# Side-chain replacements in a minibinder against restriction endonuclease subunit S

The starting design is a 75-residue minibinder whose two helices lie along a largely helical surface of restriction endonuclease subunit S from Enterobacterales.

Target sequence: MLDSTGVSVSIDQIIDFNPKRTLIKSQDATYLDMAGLSTVNFRANGYYRRPFSSGTKFTKRDTLLARITPCLENGKAAYIDFLDDNETGWGSTEFIVMRPKKEIHPFISYIMCRNPDFKEYAESCMEGSSGRQRVNLDHLKKFNVNLPTEASLRIINELLDSFESKLINNSKQIDSLEKLRDTLLPKLMSGEVRVQYAEEAIASVA

Starting design: EEEIEEEYKDFSEKHFKNLEEVQKEFAEVLSDIIFFSEDMNKEEKEEYFEKLFDLMEKFEEKLELMEELFEEFEE

Co-folded model of the target and the binder:
């Protein structure tokens, strides 16, 4: 029984870690490496098609968490939004895949990764030699949270369904803004964009 | 030349940092709703939900503003 009044539960009771996913060797599939995880944005970037060889597999609505230093400490994580339904992607062996059990909305794993208490706990679970530390997953799974009641979960799940589509759209807008930012700097330096427009934009925000 | 480059970099860094701050606050409020709502009374829950929706609106308003500002340069 996941619903109990005033009792915290460990996250392994509500989240599947590294659930089984299947790809056939040499099958073209969507690949994402560690560099594609963001420290702030839930959406990953830089994925592309590549023949499967080996590595961690994931599906749409999974959360990826970086397992290894310094990516974990920097907060590298992502919510997988770029796969089709029933599509399997793959990437770094240093991804931890988190998928909440059926009664828990998948986005909750991502929000947990952004929770300061979880981040601090995950860092405390790092083991190994300096410069090559990795999270001990058996310890990570024992982080405690308060489980919402079924009634609260129903409301939360509806809220998250509404926000998920908004957040995906907003993340695409951020990607476009980042590209525009990076495109405009060279144009300002070359003179293709007039100084007057730059000054007016700066003044209008002040 | 160099002065204008610095102003543009400061301008863009300010706006993207502000977006990051709103994203972080949104995630923290949402985390509190998910994991601490059973410790909240009705008024506290309503305040947290109001704050969450206000943050989403603020986030979308900032995105629209940034789109307008940066797209003006492209013209």
């Amino acid at each position: 029984m996941l619903d109990s009044t005033g009792v915290s539960v460990s996250i392994d009771q509500i989240i599947d870690f590294n659930p089984k996913r299947t790809l056939i060797k040499s099958q073209d599939a969507t690949y994402l490496d560690m560099a594609g995880l963001s420290t702030v944005n839930f959406r990953a970037n830089g994925y592309y098609r590549r023949p499967f060889s080996s590595g961690t597999k994931f599906t749409k609505r999974d959360t990826l968490l970086a397992r290894i230093t310094p990516c974990l400490e920097n907060g590298k994580a992502a919510y997988i939004d770029f796969l089709d339904d029933n599509e399997t992607g793959w990437g770094s062996t240093e991804f931890i895949v988190m998928r909440p059990k059926k009664e828990i909305h998948p986005f909750i794993s991502y929000i947990m990764c952004r929770n300061p208490d979880f981040k601090e706990y995950a860092e405390s679970c790092m083991e190994g030699s300096s410069g090559r530390q990795r999270v001990n997953l058996d310890h990570l799974k024992k982080f405690n949270v308060n489980l919402p009641t079924e009634a609260s979960l129903r409301i939360i799940n509806e809220l998250l369904d509404s926000f998920e589509s908004k957040l995906i759209n907003n993340s695409k807008q951020i990607d476009s803004l980042e590209k525009l930012r990076d495109t405009l700097l060279p144009k300002l330096m070359s003179g293709e964009v007039r100084v007057q427009y730059a000054e007016e934009a700066i003044a209008s925000v002040a | 030349e160099e002065e204008i480059e610095e102003e543009y970099k400061d301008f863009s860094e300010k706006h993207f940092k502000n977006l990051e701050e709103v994203q972080k606050e949104f995630a923290e409020v949402l985390s509190d709703i998910i994991f601490f709502s059973e410790d909240m009374n009705k008024e506290e829950k309503e305040e947290y939900f109001e704050k969450l929706f206000d943050l989403m609106e603020k986030f979308e308003e900032k995105l629209e503003l940034m789109e307008e500002l940066f797209e003006e340069f492209e013209e």

The binder's first helix runs from target L185 and L188, past V40, to I111 and N115. Its connecting loop meets the target around N146 and T149, and its second helix returns along the target from L159 to A201. All structures and binding effects described here come from computation, not experiment. Each variant is built on and compared with the incumbent, the best design up to that point.

## E20G

E20G removes a first-helix side chain that rests against target V40. When it is modeled, the complex is about as stable as before, and the starting design remains the incumbent.

Glycine only grazes target V40 and N41, and the binder shifts. Among other changes, binder F16 reaches target I174 while binder I34 leaves target I108 and I111, so gains and losses may cancel.

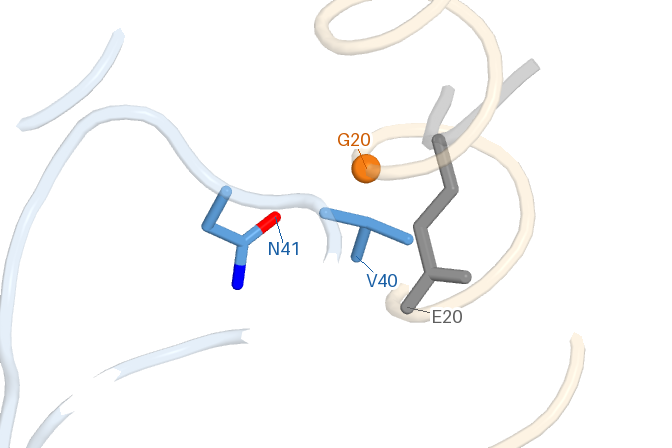
E20G beside target V40 and N41, with the old side chain in gray, the new residue in orange and target residues in blue. Here and below, any dashes link polar atoms that lie close in one sampled model; a bond that most other predictions lack is treated as absent in the text.

## K14E/E38R

K14E/E38R reverses two charges. First-helix K14 only brushes target V205, whereas loop residue E38 lies against target P148 and T149 and hydrogen-bonds to T149 and S152. Assessed against the target, the variant shows a predicted loss in affinity and is dropped.

Binder E14 has no steady partner, and R38 leans on target N146 without the former hydrogen bonds. Arginine cannot accept those bonds as a carboxylate does, a plausible cause, although K14E may contribute.

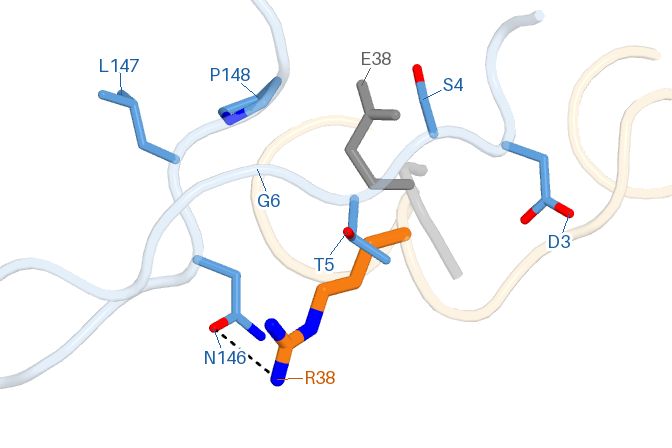
E38R with target D3, S4, T5, G6, N146, L147 and P148.

## A27N

A27N enlarges a first-helix residue that scarcely reaches target I111 and R114. The replacement helps predicted binding, and this variant becomes the incumbent.

Asparagine settles against target R114, while the distant binder F73 loses contact with target Y197. The larger, polar side chain probably fills space that alanine leaves open beside the arginine.

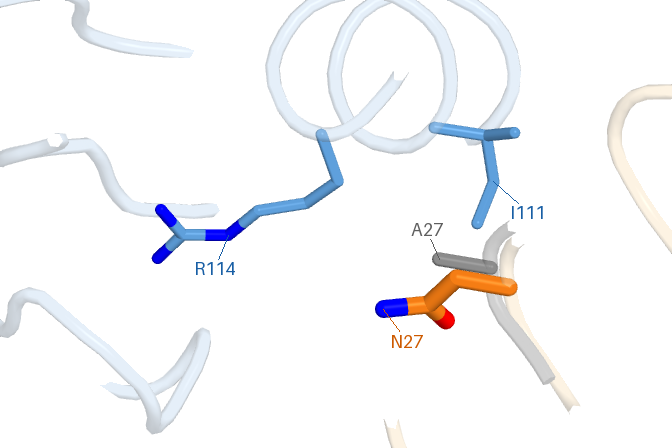
A27N beside target I111 and R114.

## K42D

K42D reverses a charge on the second helix, at a position with no lasting target contact. According to the structural model, binding is essentially unaffected, and the incumbent keeps K42.

Aspartate finds no partner either, which suggests that this position lies outside the interface.

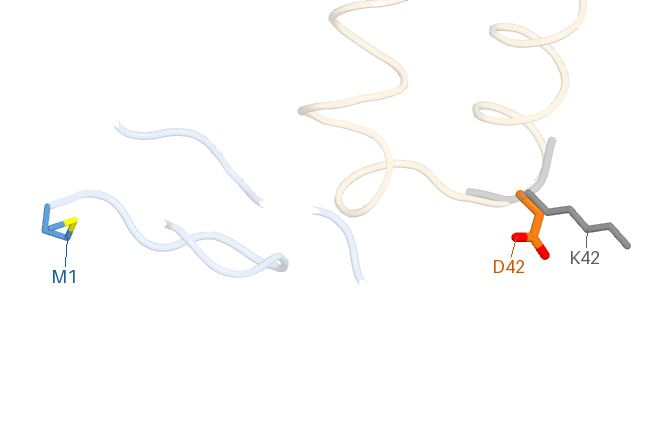
K42D shown with target M1.

## F53T

F53T puts a small polar residue in place of a second-helix ring lying on target L159 and F163. In the modeled complex, stability hardly changes, and the replacement is not kept.

Threonine retains only a glancing contact with target F163. The ring appears dispensable, perhaps because binder F49, L52 and M56 cover the same hydrophobic patch.

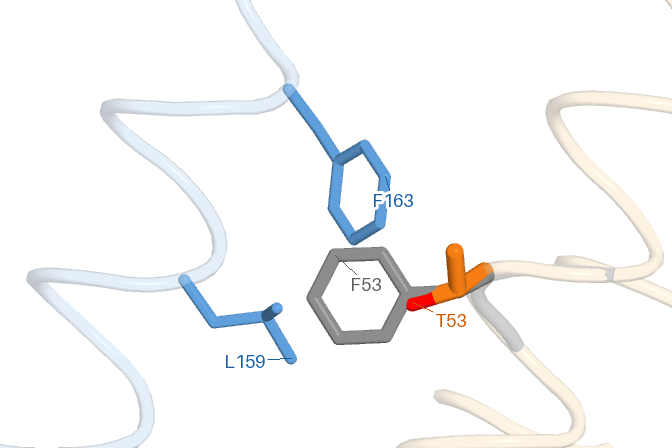
F53T beside target L159 and F163.

## N27Q/L63I

N27Q/L63I lengthens the amide next to target R114 and reshapes a second-helix residue touching target N170 and Q173. The variant shows a computed gain in affinity, and both replacements enter the incumbent.

Binder Q27 now spans target I111 and R114, binder I63 adds target I174, and binder F70 picks up target L177. Glutamine's extra reach and isoleucine's branch near the backbone may each tighten the fit, but their contributions cannot be separated.

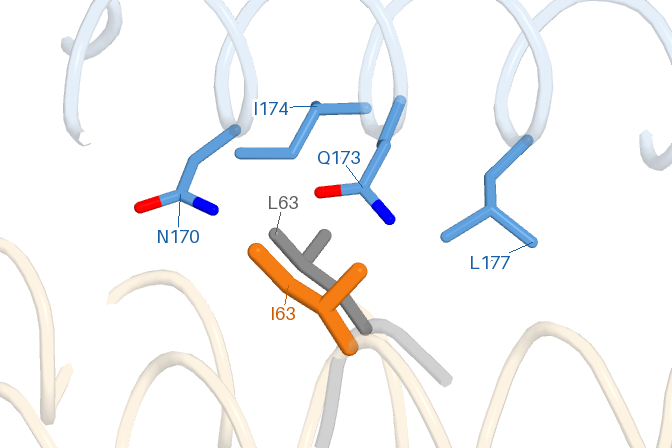
L63I among target N170, Q173, I174 and L177.

## Q27E/I33V

Q27E/I33V places an acid where glutamine meets target I111 and R114, and trims a first-helix residue that skims target I156. The pair neither clearly helps nor hurts predicted binding, so the incumbent stands.

Binder E27 keeps target I111 but loses R114, forming no salt bridge despite the opposite charges. Binder V33 still skims target I156. Contacts elsewhere are both gained and lost, and may balance out.

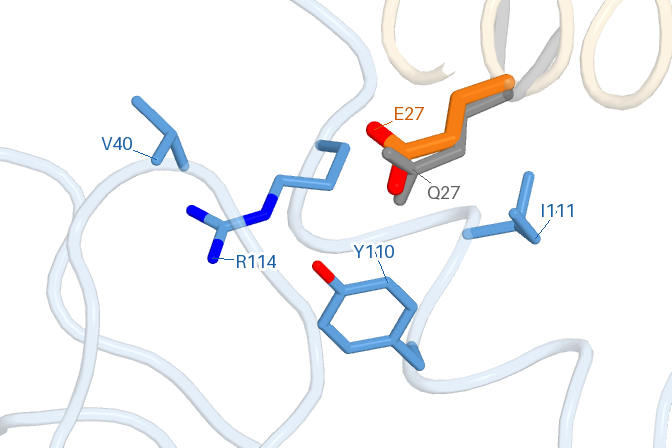
Q27E with target V40, Y110, I111 and R114.

## E38D

E38D shortens the loop glutamate, which in the incumbent rests on target G6. The structural model leaves binding about where it was, and E38 stays.

Aspartate hydrogen-bonds to the backbone of target T149 and to S152, much as glutamate does in the starting design. Either acid seems acceptable, and these bonds bring no evident net gain.

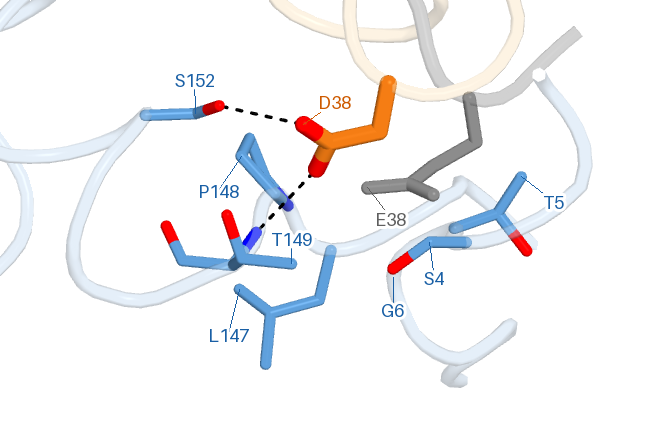
E38D with target S4, T5, G6, L147, P148, T149 and S152.

## D39N/F59P

D39N/F59P neutralizes a loop residue in faint contact with target N146 and replaces a second-helix ring seated on target N170 and I174. When the pair is modeled, the complex is severely destabilized, and the variant is discarded.

The binder cannot be placed reliably, so no new contacts can be read. Proline lacks the backbone hydrogen a helix needs and probably distorts the second helix, though D39N is not tested alone.

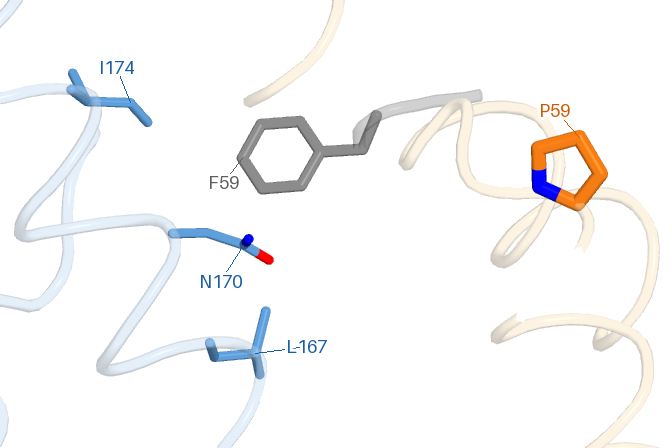
F59P, with the variant laid onto the earlier design's pose, near target L167, N170 and I174.

## Y8T/F73L

Y8T/F73L removes an aromatic ring from each helix. Binder Y8 hydrogen-bonds to the backbone of target R181 and lies against L184, L185 and L188, while binder F73 touches target L184, V193, A198 and A201. The predicted result is a loss in affinity, and the incumbent is retained.

Threonine keeps only target L185 and L188, and leucine only target L184 and A198. The smaller side chains likely cover this hydrophobic surface less well, with either or both responsible.

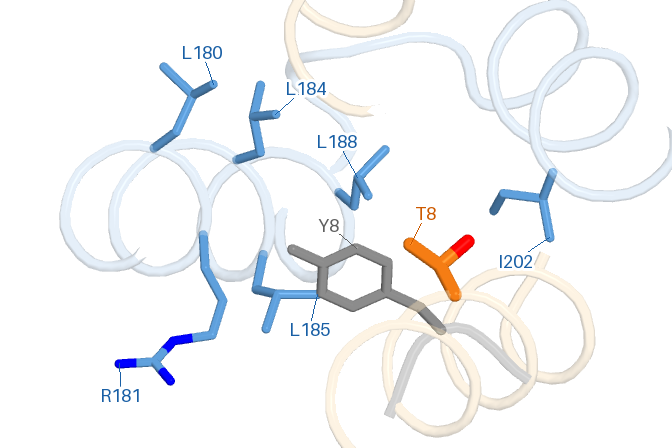
Y8T with target L180, R181, L184, L185, L188 and I202.

## E5R

E5R reverses the charge of a first-helix residue lying against target L185 and M189. On evaluation, it hurts predicted binding and is not carried forward.

Arginine trades target L185 for L188, hydrogen-bonding to its backbone, and keeps M189. Binder F73 also regains target Y197. These contacts do not explain the loss.

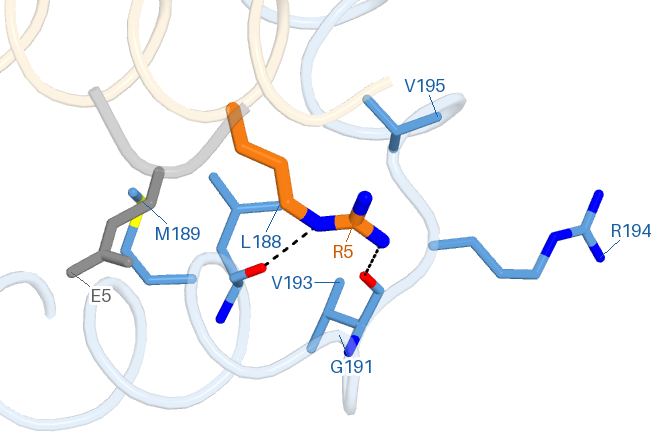
E5R, with the old binder laid onto the new pose, near target L188, M189, G191, V193, R194 and V195.

## F16R/E38S

F16R/E38S replaces a first-helix ring nestled against target L177, E178 and R181, along with the loop acid beside target G6. According to the structural model, binding falls sharply, and neither replacement is kept.

No dependable arrangement of the complex emerges. Arginine may lose the ring's packing while bringing positive charge close to target R181, but removing the loop carboxylate could also matter.

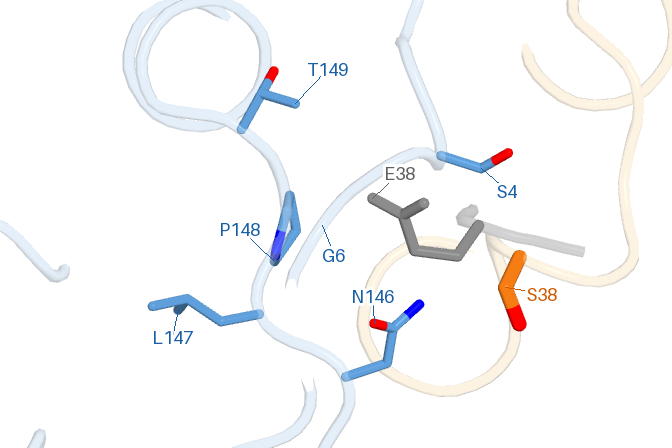
E38S with target S4, G6, N146, L147, P148 and T149.

## F59R

F59R puts a long, charged side chain where phenylalanine covers target N170 and I174. The modeled complex is destabilized, so F59 remains.

Binder R59 and its neighbor E60 both hydrogen-bond to target N170, but the ring's packing is gone. The new polar bonds apparently do not repay the lost nonpolar contact with target I174.

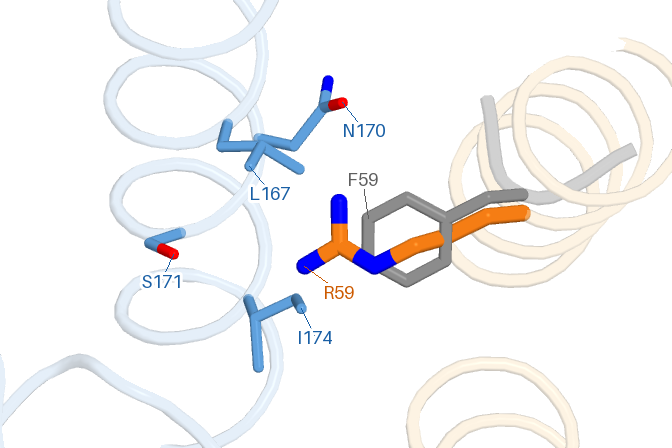
F59R with target L167, N170, S171 and I174.

## S37R/E72A

S37R/E72A changes a loop serine with no steady target partner and a second-helix glutamate that just reaches target A201. Against the target, the variant shows a predicted gain in affinity and becomes the incumbent.

Binder R37 only brushes target N146, and binder A72 makes no lasting contact. Binder S31 gains packing against target N115, while binder I34 leaves target I108 and I111. The region near the loop may settle differently, but the contacts give no clear reason, and neither replacement can be credited alone.

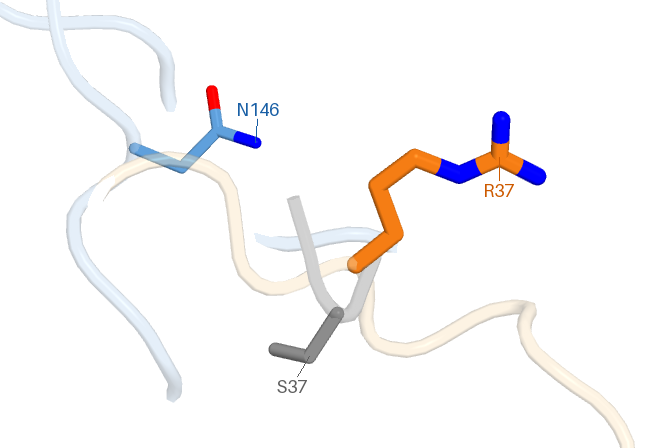
S37R beside target N146.

## E5R/H15I

E5R/H15I changes the glutamate lying on target L185 and M189 together with a first-helix histidine that has no steady contact in the incumbent. Predicted binding is neither helped nor hurt appreciably, and the incumbent holds.

Binder R5 now only grazes target M189, while binder I15 rests on target V205. Binder S31, F36 and L69 gain contacts with target N115, P148 and A201, respectively. H15I may offset a cost of E5R, although the incumbent has changed since E5R was tried alone.

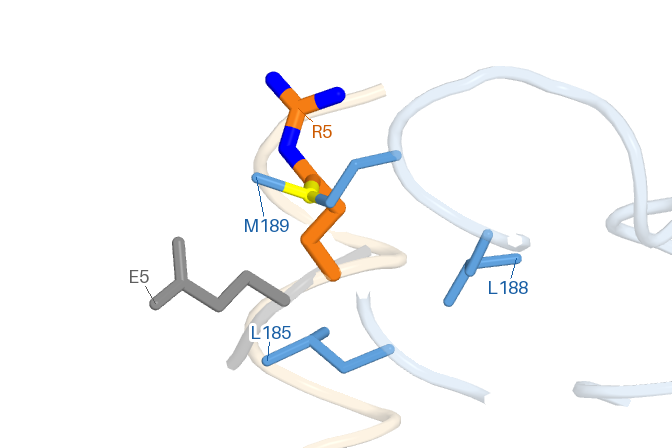
E5R beside target L185, L188 and M189.

## The final design: A27Q/S37R/L63I/E72A

The best design overall carries A27Q (by way of A27N), S37R, L63I and E72A. It is predicted to bind far better than the starting design, and its interface is modeled with confidence.

Final design: EEEIEEEYKDFSEKHFKNLEEVQKEFQEVLSDIIFFREDMNKEEKEEYFEKLFDLMEKFEEKIELMEELFEAFEE

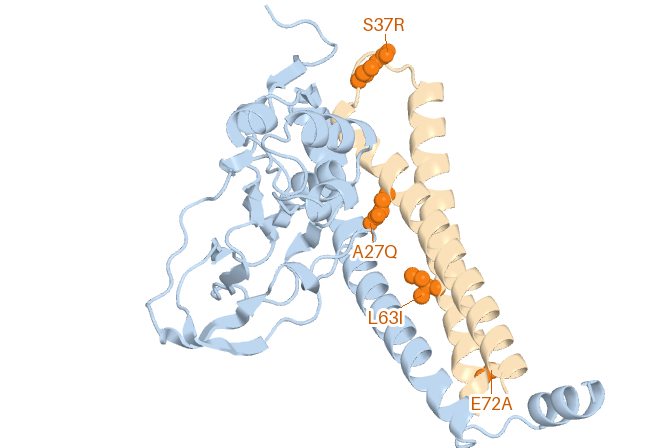
The whole final complex, with the target in pale blue, the binder in pale orange and side chains that differ from the start as orange spheres.

## What this target wants from a binder

The predictions favor hydrophobic cover along the target's helical stretch from L159 to L188. Aromatic residues suit binder position 59, over target N170 and I174, and probably positions 8, 16 and 73, where the evidence comes from paired replacements. Isoleucine fits at binder position 63, whereas the ring at 53 is dispensable.

Near target R114, they favor an amide over alanine at binder position 27. In the final design, this glutamine also hydrogen-bonds to target Y110 and the backbone of V40. Either acid serves at binder position 38, near target T149 and S152, and binder R37 and A72 are favored as a pair.

The predictions argue against arginine at binder position 59, E5R on its own, and the pairs K14E/E38R and Y8T/F73L. They argue most strongly against D39N/F59P and F16R/E38S. An added hydrogen bond is not enough to improve predicted binding at positions 5, 38 or 59, so existing packing is worth preserving before seeking new polar contacts.